The target is a DUF6916 domain-containing protein from Sphingomonas.

Target sequence: MLETLTHESFEPLVGTGFAIEVDGHEDVLTLSEVRVGKPIEGFRVPFSLTFNGARTDALFHSQTLSVRHDTLGELAFMISPLTRNADGTFQYQAVFN

Starting nanobody, numbered sequentially along the chain: QVQLQESGGGLVQAGGSLRLSCAASGSISDVYDMGWYRQAPGKEREFVAGITFFGTTDYADSVKGRFTISRDNAKNTVYLQMNSLKPEDTAVYYCAVRQWDEYPGIYLLNEDDVYWGQGTQVTVSS

In silico complex, binder last:
Amino acid sequence: MLETLTHESFEPLVGTGFAIEVDGHEDVLTLSEVRVGKPIEGFRVPFSLTFNGARTDALFHSQTLSVRHDTLGELAFMISPLTRNADGTFQYQAVFN
Amino acid sequence: QVQLQESGGGLVQAGGSLRLSCAASGSISDVYDMGWYRQAPGKEREFVAGITFFGTTDYADSVKGRFTISRDNAKNTVYLQMNSLKPEDTAVYYCAVRQWDEYPGIYLLNEDDVYWGQGTQVTVSS
């Protein structure tokens, strides 16, 4: 499932929300950027996704999260906190190799 | 339990500089923000500068461009470099730490989980 997704699967979804939940605490991660890495013959093109959360009072640890998206359905991938935004929300990254 | 120890205060002439330090010890969370507040005689304690665990800084308007906050996470220490000091900067300076509560998979902000240092006097003479 995840091994069949490419950066092209996510590029049209910039601006859309990915719902997450951990231990009864919810957030919506809005996809803000798809960054494409250097192609290597024989391998999927690496890419990373940058998300902005909506909460200012909750910071999710680095972990594999189940996410729900209206177009992609239910997925699971590794998400890590990257920084805190000026409005107090948090930025997260997922990396696909 | 978190203990905070400020140092670096003293008497300095207007236009001078001081560097305050605050070392945190005890049971410190991996995720915590640090800051400096000050209180002049007969006045309310006021925010001076803050720095998040990601390194994002914020300053009171009265000190912007003159004061710089920084942190050394390996030493659990926050610094306040105070340049171009003015007599109105005279106050007791307090270090503060706000910890985020850690749970499985998540850190949650608890605004009541704040620790204060004992304060260090800064006196700026004309």

All structures and changes in binding are computed predictions, unconfirmed by measurement.

## Mutant 1

The binder gets asparagine in place of Thr56, which grazes target Arg84, and serine in place of Gly105, whose backbone hydrogen-bonds to target His61 and Gln63. Does this help or hurt?

It is predicted to help, and the mutant becomes the reference for comparison. Asn56 hydrogen-bonds to the backbone of target Arg84. Ser105 keeps glycine's bonds, packs against target Val22 and hydrogen-bonds to target Asp23. Both small polar side chains seem to reach previously unused partners, so either could supply the gain.

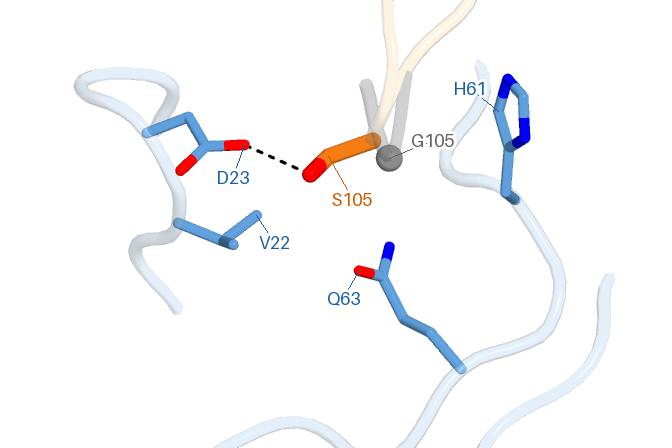
Serine in place of Gly105 near target Val22, Asp23, His61 and Gln63, with the old residue gray, the new orange and the target's blue. These views use one predicted model apiece and draw its polar contacts as dashes; only those that persist from model to model count as bonds in the text.

## Mutant 2

Threonine goes in place of Asp33 and alanine in place of Thr52, both contacts of target Arg84. Leucine replaces Phe54, which lies against target Leu59, Leu82, Thr83, Arg84 and Phe90, and serine replaces Leu109, beside target Asp57. A help, a hindrance, or neither?

A predicted hindrance. The salt bridge from Asp33 to target Arg84 is gone, Leu54 reaches only target Leu59, and Ser109 keeps only its backbone bond. Lost charge pairing and thinner packing probably share the blame.

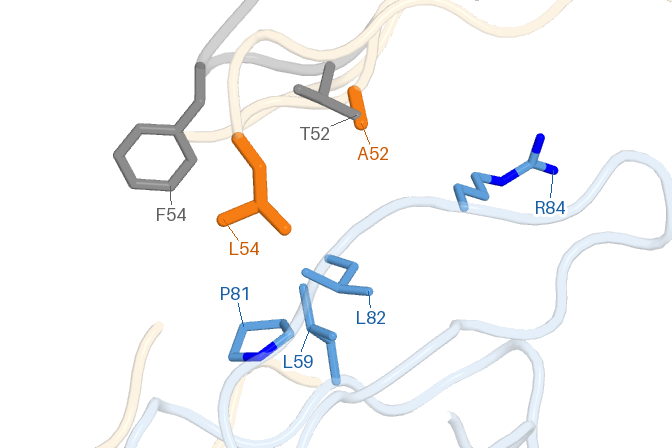
Leucine in place of Phe54 and alanine in place of Thr52 near target Leu59 and Arg84, with the old binder laid onto the new pose.

## Mutant 3

Leucine again stands in place of Phe54, at the patch around target Phe90, now with tyrosine in place of Leu109, beside target Asp57. Would this bind less well than the reference?

Yes, it is predicted to. Tyr109 preserves the old contacts, but Leu54 loses target Leu59 and Leu82. Leucine seems too small to span the surface that the aromatic ring covers.

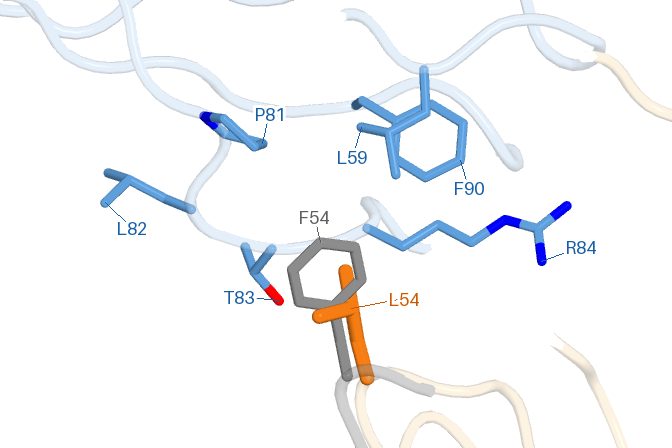
Leucine in place of Phe54 near target Leu59, Leu82, Arg84 and Phe90.

## Mutant 4

Asparagine goes in place of Trp100, which rests on target Asp57, Ala58 and Phe90. Leucine replaces Tyr103 and valine replaces Ser105, both backbone-bonded to target His61. Do these mutations help or hurt?

They hurt badly in the prediction, and no reliable pose emerges from which to read contacts. Losing tryptophan's broad ring or serine's hydroxyl is a plausible cause.

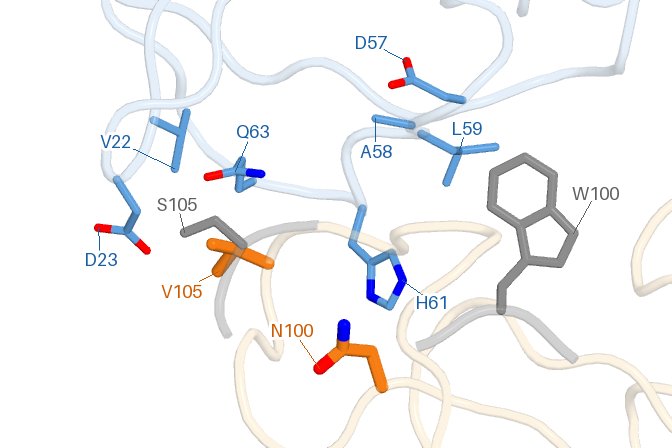
Valine in place of Ser105 and asparagine in place of Trp100, with target Asp23, Asp57, Ala58 and His61.

## Mutant 5

Methionine goes in place of Asn56, arginine in place of Tyr103 and isoleucine in place of Leu109. The old residues hydrogen-bond to target Arg84, His61 and Asp57, respectively. What is the verdict?

A hindrance to predicted binding. Positions 103 and 109 keep their contacts. Met56 touches target Arg84, Asn85 and Ala86 but loses the hydrogen bond, while the binder's Phe54 and Trp100 shed some packing. Extra nonpolar reach appears a poor trade for a well-placed amide.

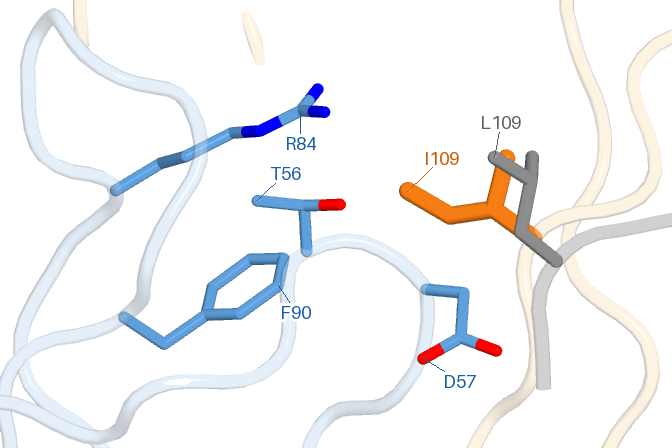
Isoleucine in place of Leu109, with target Thr56, Asp57, Arg84 and Phe90.

## Mutant 6

Serine goes in place of both Asn56, bonded to target Arg84, and Pro104, which skims target Asp23 and His61. Phenylalanine replaces Ser105, bonded to target Asp23, and leucine replaces Tyr107, against target Leu59 and His61. Would binding be weaker than the reference's?

Yes, far weaker, as modelled. The backbone bonds at 105 and 107 survive, but the hydrogen bonds to target Asp23 and Arg84 vanish, as does the binder's Asp33 salt bridge. Backbone pairing apparently cannot make up for those polar contacts.

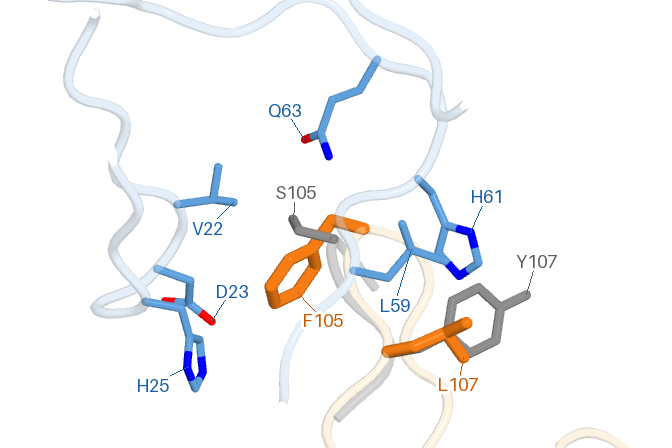
Phenylalanine in place of Ser105 and leucine in place of Tyr107, with target Asp23, Leu59 and His61.

## Mutant 7

Leucine goes in place of Val31, which brushes target Leu59, and arginine in place of Leu108, against target Ala58. Does the pair help or hurt?

It is predicted to hurt. Leu31 makes no lasting contact, and Arg108 gives up the packing and sits near target Arg55. Repulsion between those positive charges is a likely cost.

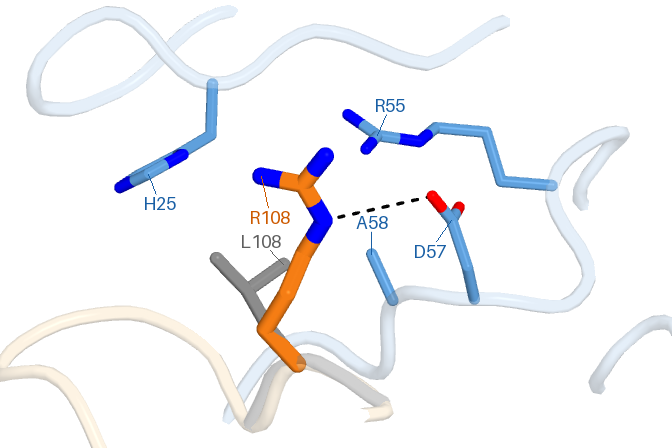
Arginine in place of Leu108 near target His25, Arg55 and Ala58.

## Mutant 8

Glycine returns in place of Ser105, with glutamine in place of Tyr107, proline in place of Leu108 and tryptophan in place of Leu109. The old residues line the target from Asp57 to His61. A help, a hindrance, or neither?

A large predicted hindrance, with no dependable pose. The starting design docks with Gly105, so the other mutations probably contribute, perhaps through a lost ring or a backbone distorted by proline.

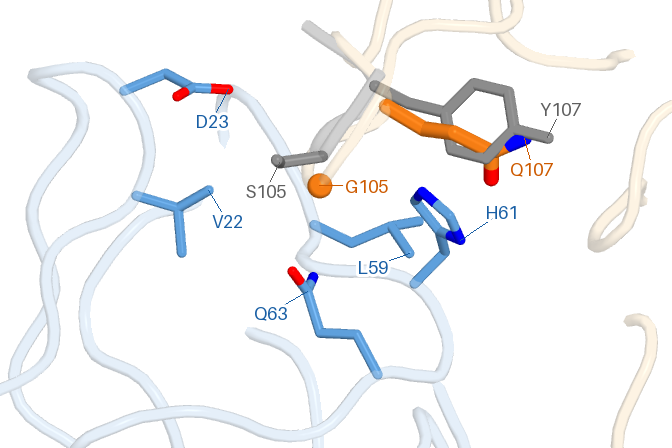
Glycine in place of Ser105 and glutamine in place of Tyr107, with target Asp23, Leu59 and His61.

## Mutant 9

Aspartate goes in place of Thr52, against target Arg84. Valine replaces Ile106, which touches target His25, Ala58 and Phe60, and isoleucine replaces Leu108, on target Ala58. Would this bind less well than the reference?

No, it is predicted to bind better and becomes the reference. Val106 adds packing on target Leu59 and a backbone hydrogen bond to target His61, while Ile108 reaches target His25. Asp52 only grazes target Arg84, so a closer hydrophobic fit is the likelier explanation, though no mutation is tested alone.

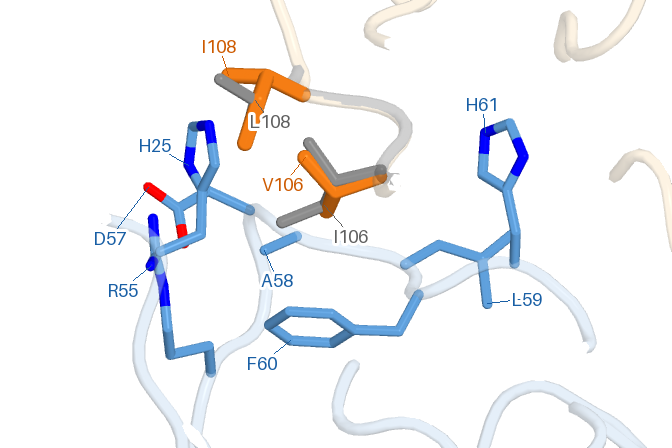
Valine in place of Ile106 and isoleucine in place of Leu108, with target His25, Ala58, Leu59 and Phe60.

## Mutant 10

Alanine goes in place of Phe54, on the patch around target Phe90. Tryptophan replaces Tyr103 and asparagine replaces Tyr107, both contacts of target His61, and tyrosine replaces Leu109, beside target Asp57. Does this help or hurt?

It hurts greatly in the prediction. Ala54 and Trp103 scarcely reach the target, and Asn107 trades packing for a hydrogen bond to target His61. The salt bridge with target Arg84 shifts from the binder's Asp33 to Asp52. Removing the rings at 54 and 107 probably outweighs the new polar contacts.

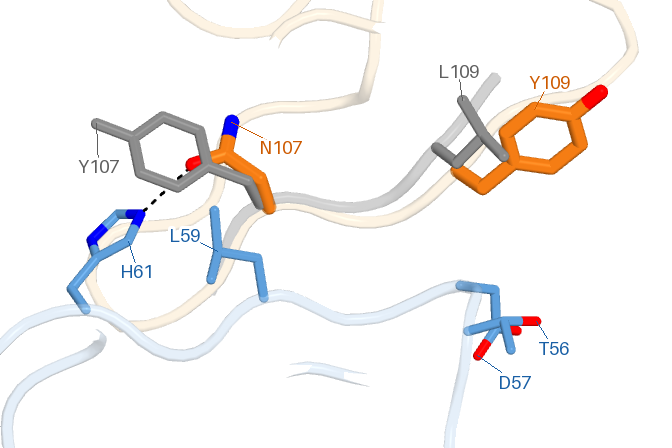
Asparagine in place of Tyr107 and tyrosine in place of Leu109, with target Asp57, Leu59 and His61.

## Mutant 11

Lysine goes in place of Ser105, bonded to target Asp23. Serine replaces Ile108, on target His25 and Ala58, and isoleucine replaces Leu109, beside target Asp57. What is the verdict here?

A severe hindrance, as computed. Despite its charge, Lys105 makes no salt bridge with target Asp23, and serine's hydrogen bond is lost. Ser108 loses the packing, and the binder's Val106 loosens too. Poorer seating of this whole stretch may explain the drop.

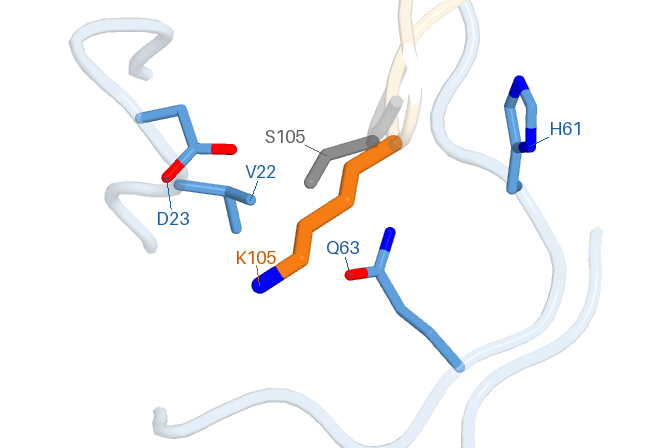
Lysine in place of Ser105 near target Val22, Asp23, His61 and Gln63.

## Mutant 12

Asparagine goes in place of Asp52, near target Arg84, and valine in place of Glu102, on target His61. Aspartate replaces Ser105, bonded to target Asp23, and arginine replaces Tyr107, over target Leu59. Would binding fall below the reference's?

Yes, it is expected to fall steeply. The pose is uncertain, but Asp105 might repel target Asp23, and arginine may suit target Leu59 poorly.

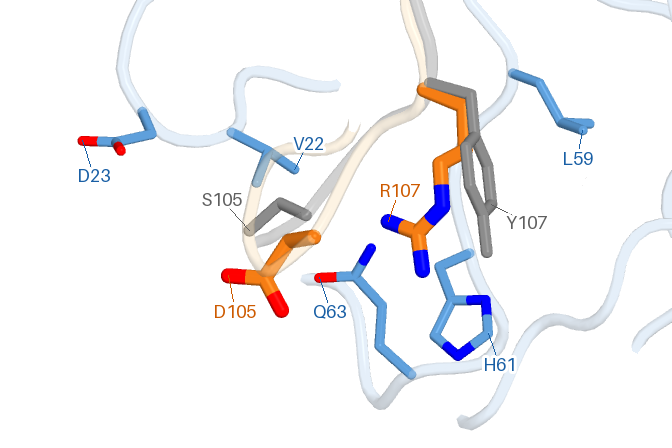
Aspartate in place of Ser105 and arginine in place of Tyr107, with target Asp23, Leu59 and His61.

## Mutant 13

Arginine goes in place of Glu102, on target His61, and threonine in place of Leu109, beside target Asp57. Glutamate replaces Asp101 and glycine replaces Asp112, neither in steady contact with the target. Do these mutations help or hurt?

They are predicted to help, and this becomes the reference. Arg102 and Thr109 keep the old contacts, Glu101 and Gly112 gain none, and Trp100 now also touches target Leu59. These contacts do little to explain the improvement.

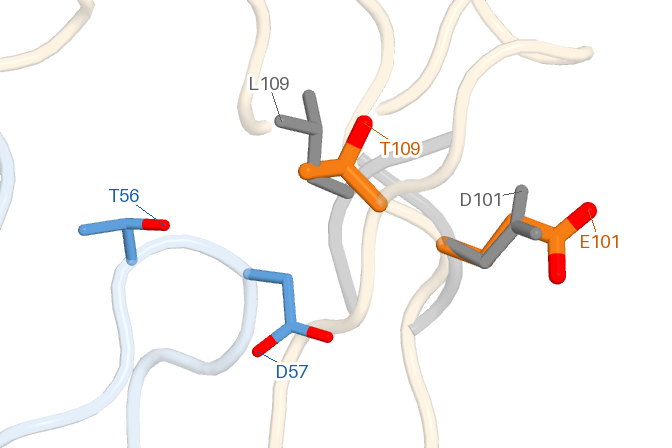
Threonine in place of Leu109 and glutamate in place of Asp101, with target Thr56 and Asp57.

## Mutant 14

Aspartate goes in place of Asn56, bonded to target Thr83 and Arg84. Leucine replaces Ser105, bonded to target Asp23 and Gln63, and proline replaces Tyr107, whose backbone pairs with target Leu59. A help, a hindrance, or neither?

A major predicted hindrance, leaving no trustworthy pose. Proline has no backbone NH and may break the pairing, while leucine cannot make serine's side-chain hydrogen bonds.

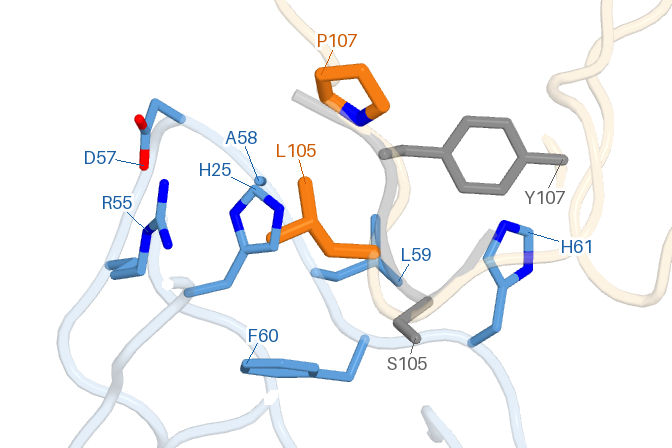
Leucine in place of Ser105 and proline in place of Tyr107, with target Ala58, Leu59, Phe60 and His61.

## Mutant 15

Lysine goes in place of Asn56, bonded to target Thr83 and Arg84. Histidine replaces Val106, against target His25 and Ala58 through Phe60, and methionine replaces Tyr107, paired with target Leu59. Would this bind less well than the reference?

Yes, much less well in the model. His106 moves to target Val22, Asp23 and Gln63, and Met107 takes valine's former site, losing its backbone bond. Lys56 loses asparagine's hydrogen bonds. The loop seems to slip by one residue, perhaps because methionine suits that nonpolar site better than histidine does.

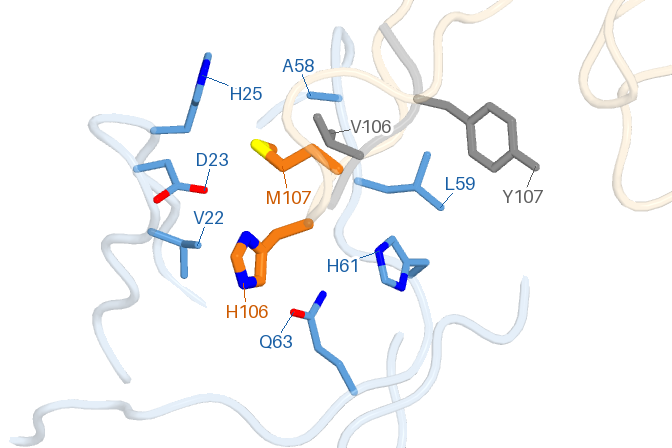
Histidine in place of Val106 and methionine in place of Tyr107 near target Asp23, His25 and Leu59, with the old binder laid onto the new pose.

## Mutant 16

Phenylalanine goes in place of Pro104, threonine in place of Ser105 and methionine in place of Tyr107. All three old residues contact target His61. Does this help or hurt?

It sharply hurts predicted binding. Phe104 loses the bond to target His61, Thr105 loses target Val22 and Asp23, and Met107 stops packing against target Leu59. A hydroxyl alone may not suffice at 105, although the other mutations cloud that inference.

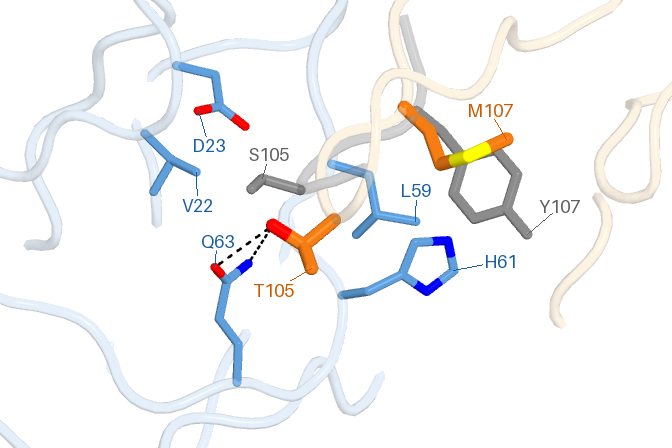
Threonine in place of Ser105 and methionine in place of Tyr107, with target Asp23, Leu59, His61 and Gln63.

## Mutant 17

Proline goes in place of Val106 and histidine in place of Tyr107, whose backbones bond to target His61 and Leu59, respectively. What is the verdict on this pair?

A large hindrance in the prediction, with no convincing pose. Proline may bend the paired backbone, and histidine offers less hydrophobic surface than tyrosine.

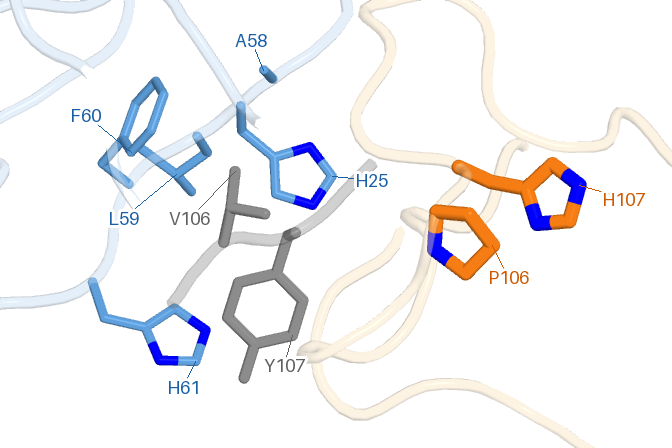
Proline in place of Val106 and histidine in place of Tyr107 near target Leu59, Phe60 and His61, with the mutant laid onto the earlier design's pose.

## What the target wants

The best design is mutant 13, which also carries the mutations of mutants 1 and 9. It is predicted to bind far better than the start, with a confidently modelled interface.

Final sequence: QVQLQESGGGLVQAGGSLRLSCAASGSISDVYDMGWYRQAPGKEREFVAGIDFFGNTDYADSVKGRFTISRDNAKNTVYLQMNSLKPEDTAVYYCAVRQWERYPSVYITNEGDVYWGQGTQVTVSS

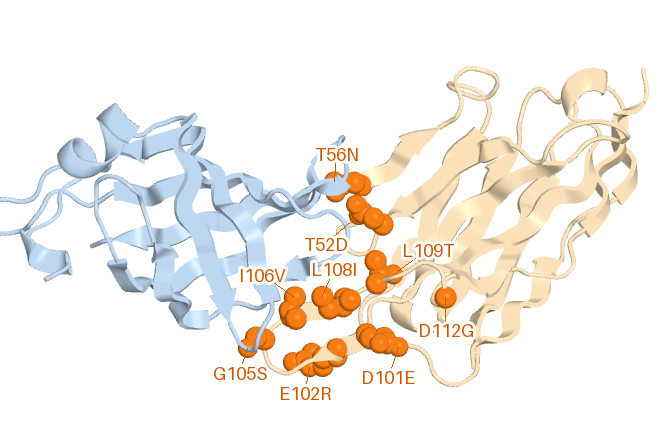
The final complex, with the target pale blue, the binder pale orange and side chains that differ from the start as orange spheres.

The predictions favor a CDR3 loop running along the target, with the backbones of binder positions 105, 107 and 109 paired to target His61, Leu59 and Asp57. They favor a small serine at 105 to reach target Asp23 and Gln63, branched hydrophobic residues at 106 and 108 against target His25 and Ala58, and tyrosine at 107 over target Leu59 and His61. Position 109 keeps its backbone bond with varied side chains, and 102 touches the target with either charge.

Nearby, the favored binder lays the rings of Phe54 and Trp100 against target Leu59 and Phe90, and holds target Arg84 with acidic Asp33 and the amide of Asn56.

The predictions argue against shrinking those rings, enlarging 105, replacing Tyr107, putting proline at 106 through 108, or placing a positive charge at 108 near target Arg55. Because every mutant combines mutations, each single-position preference remains an inference.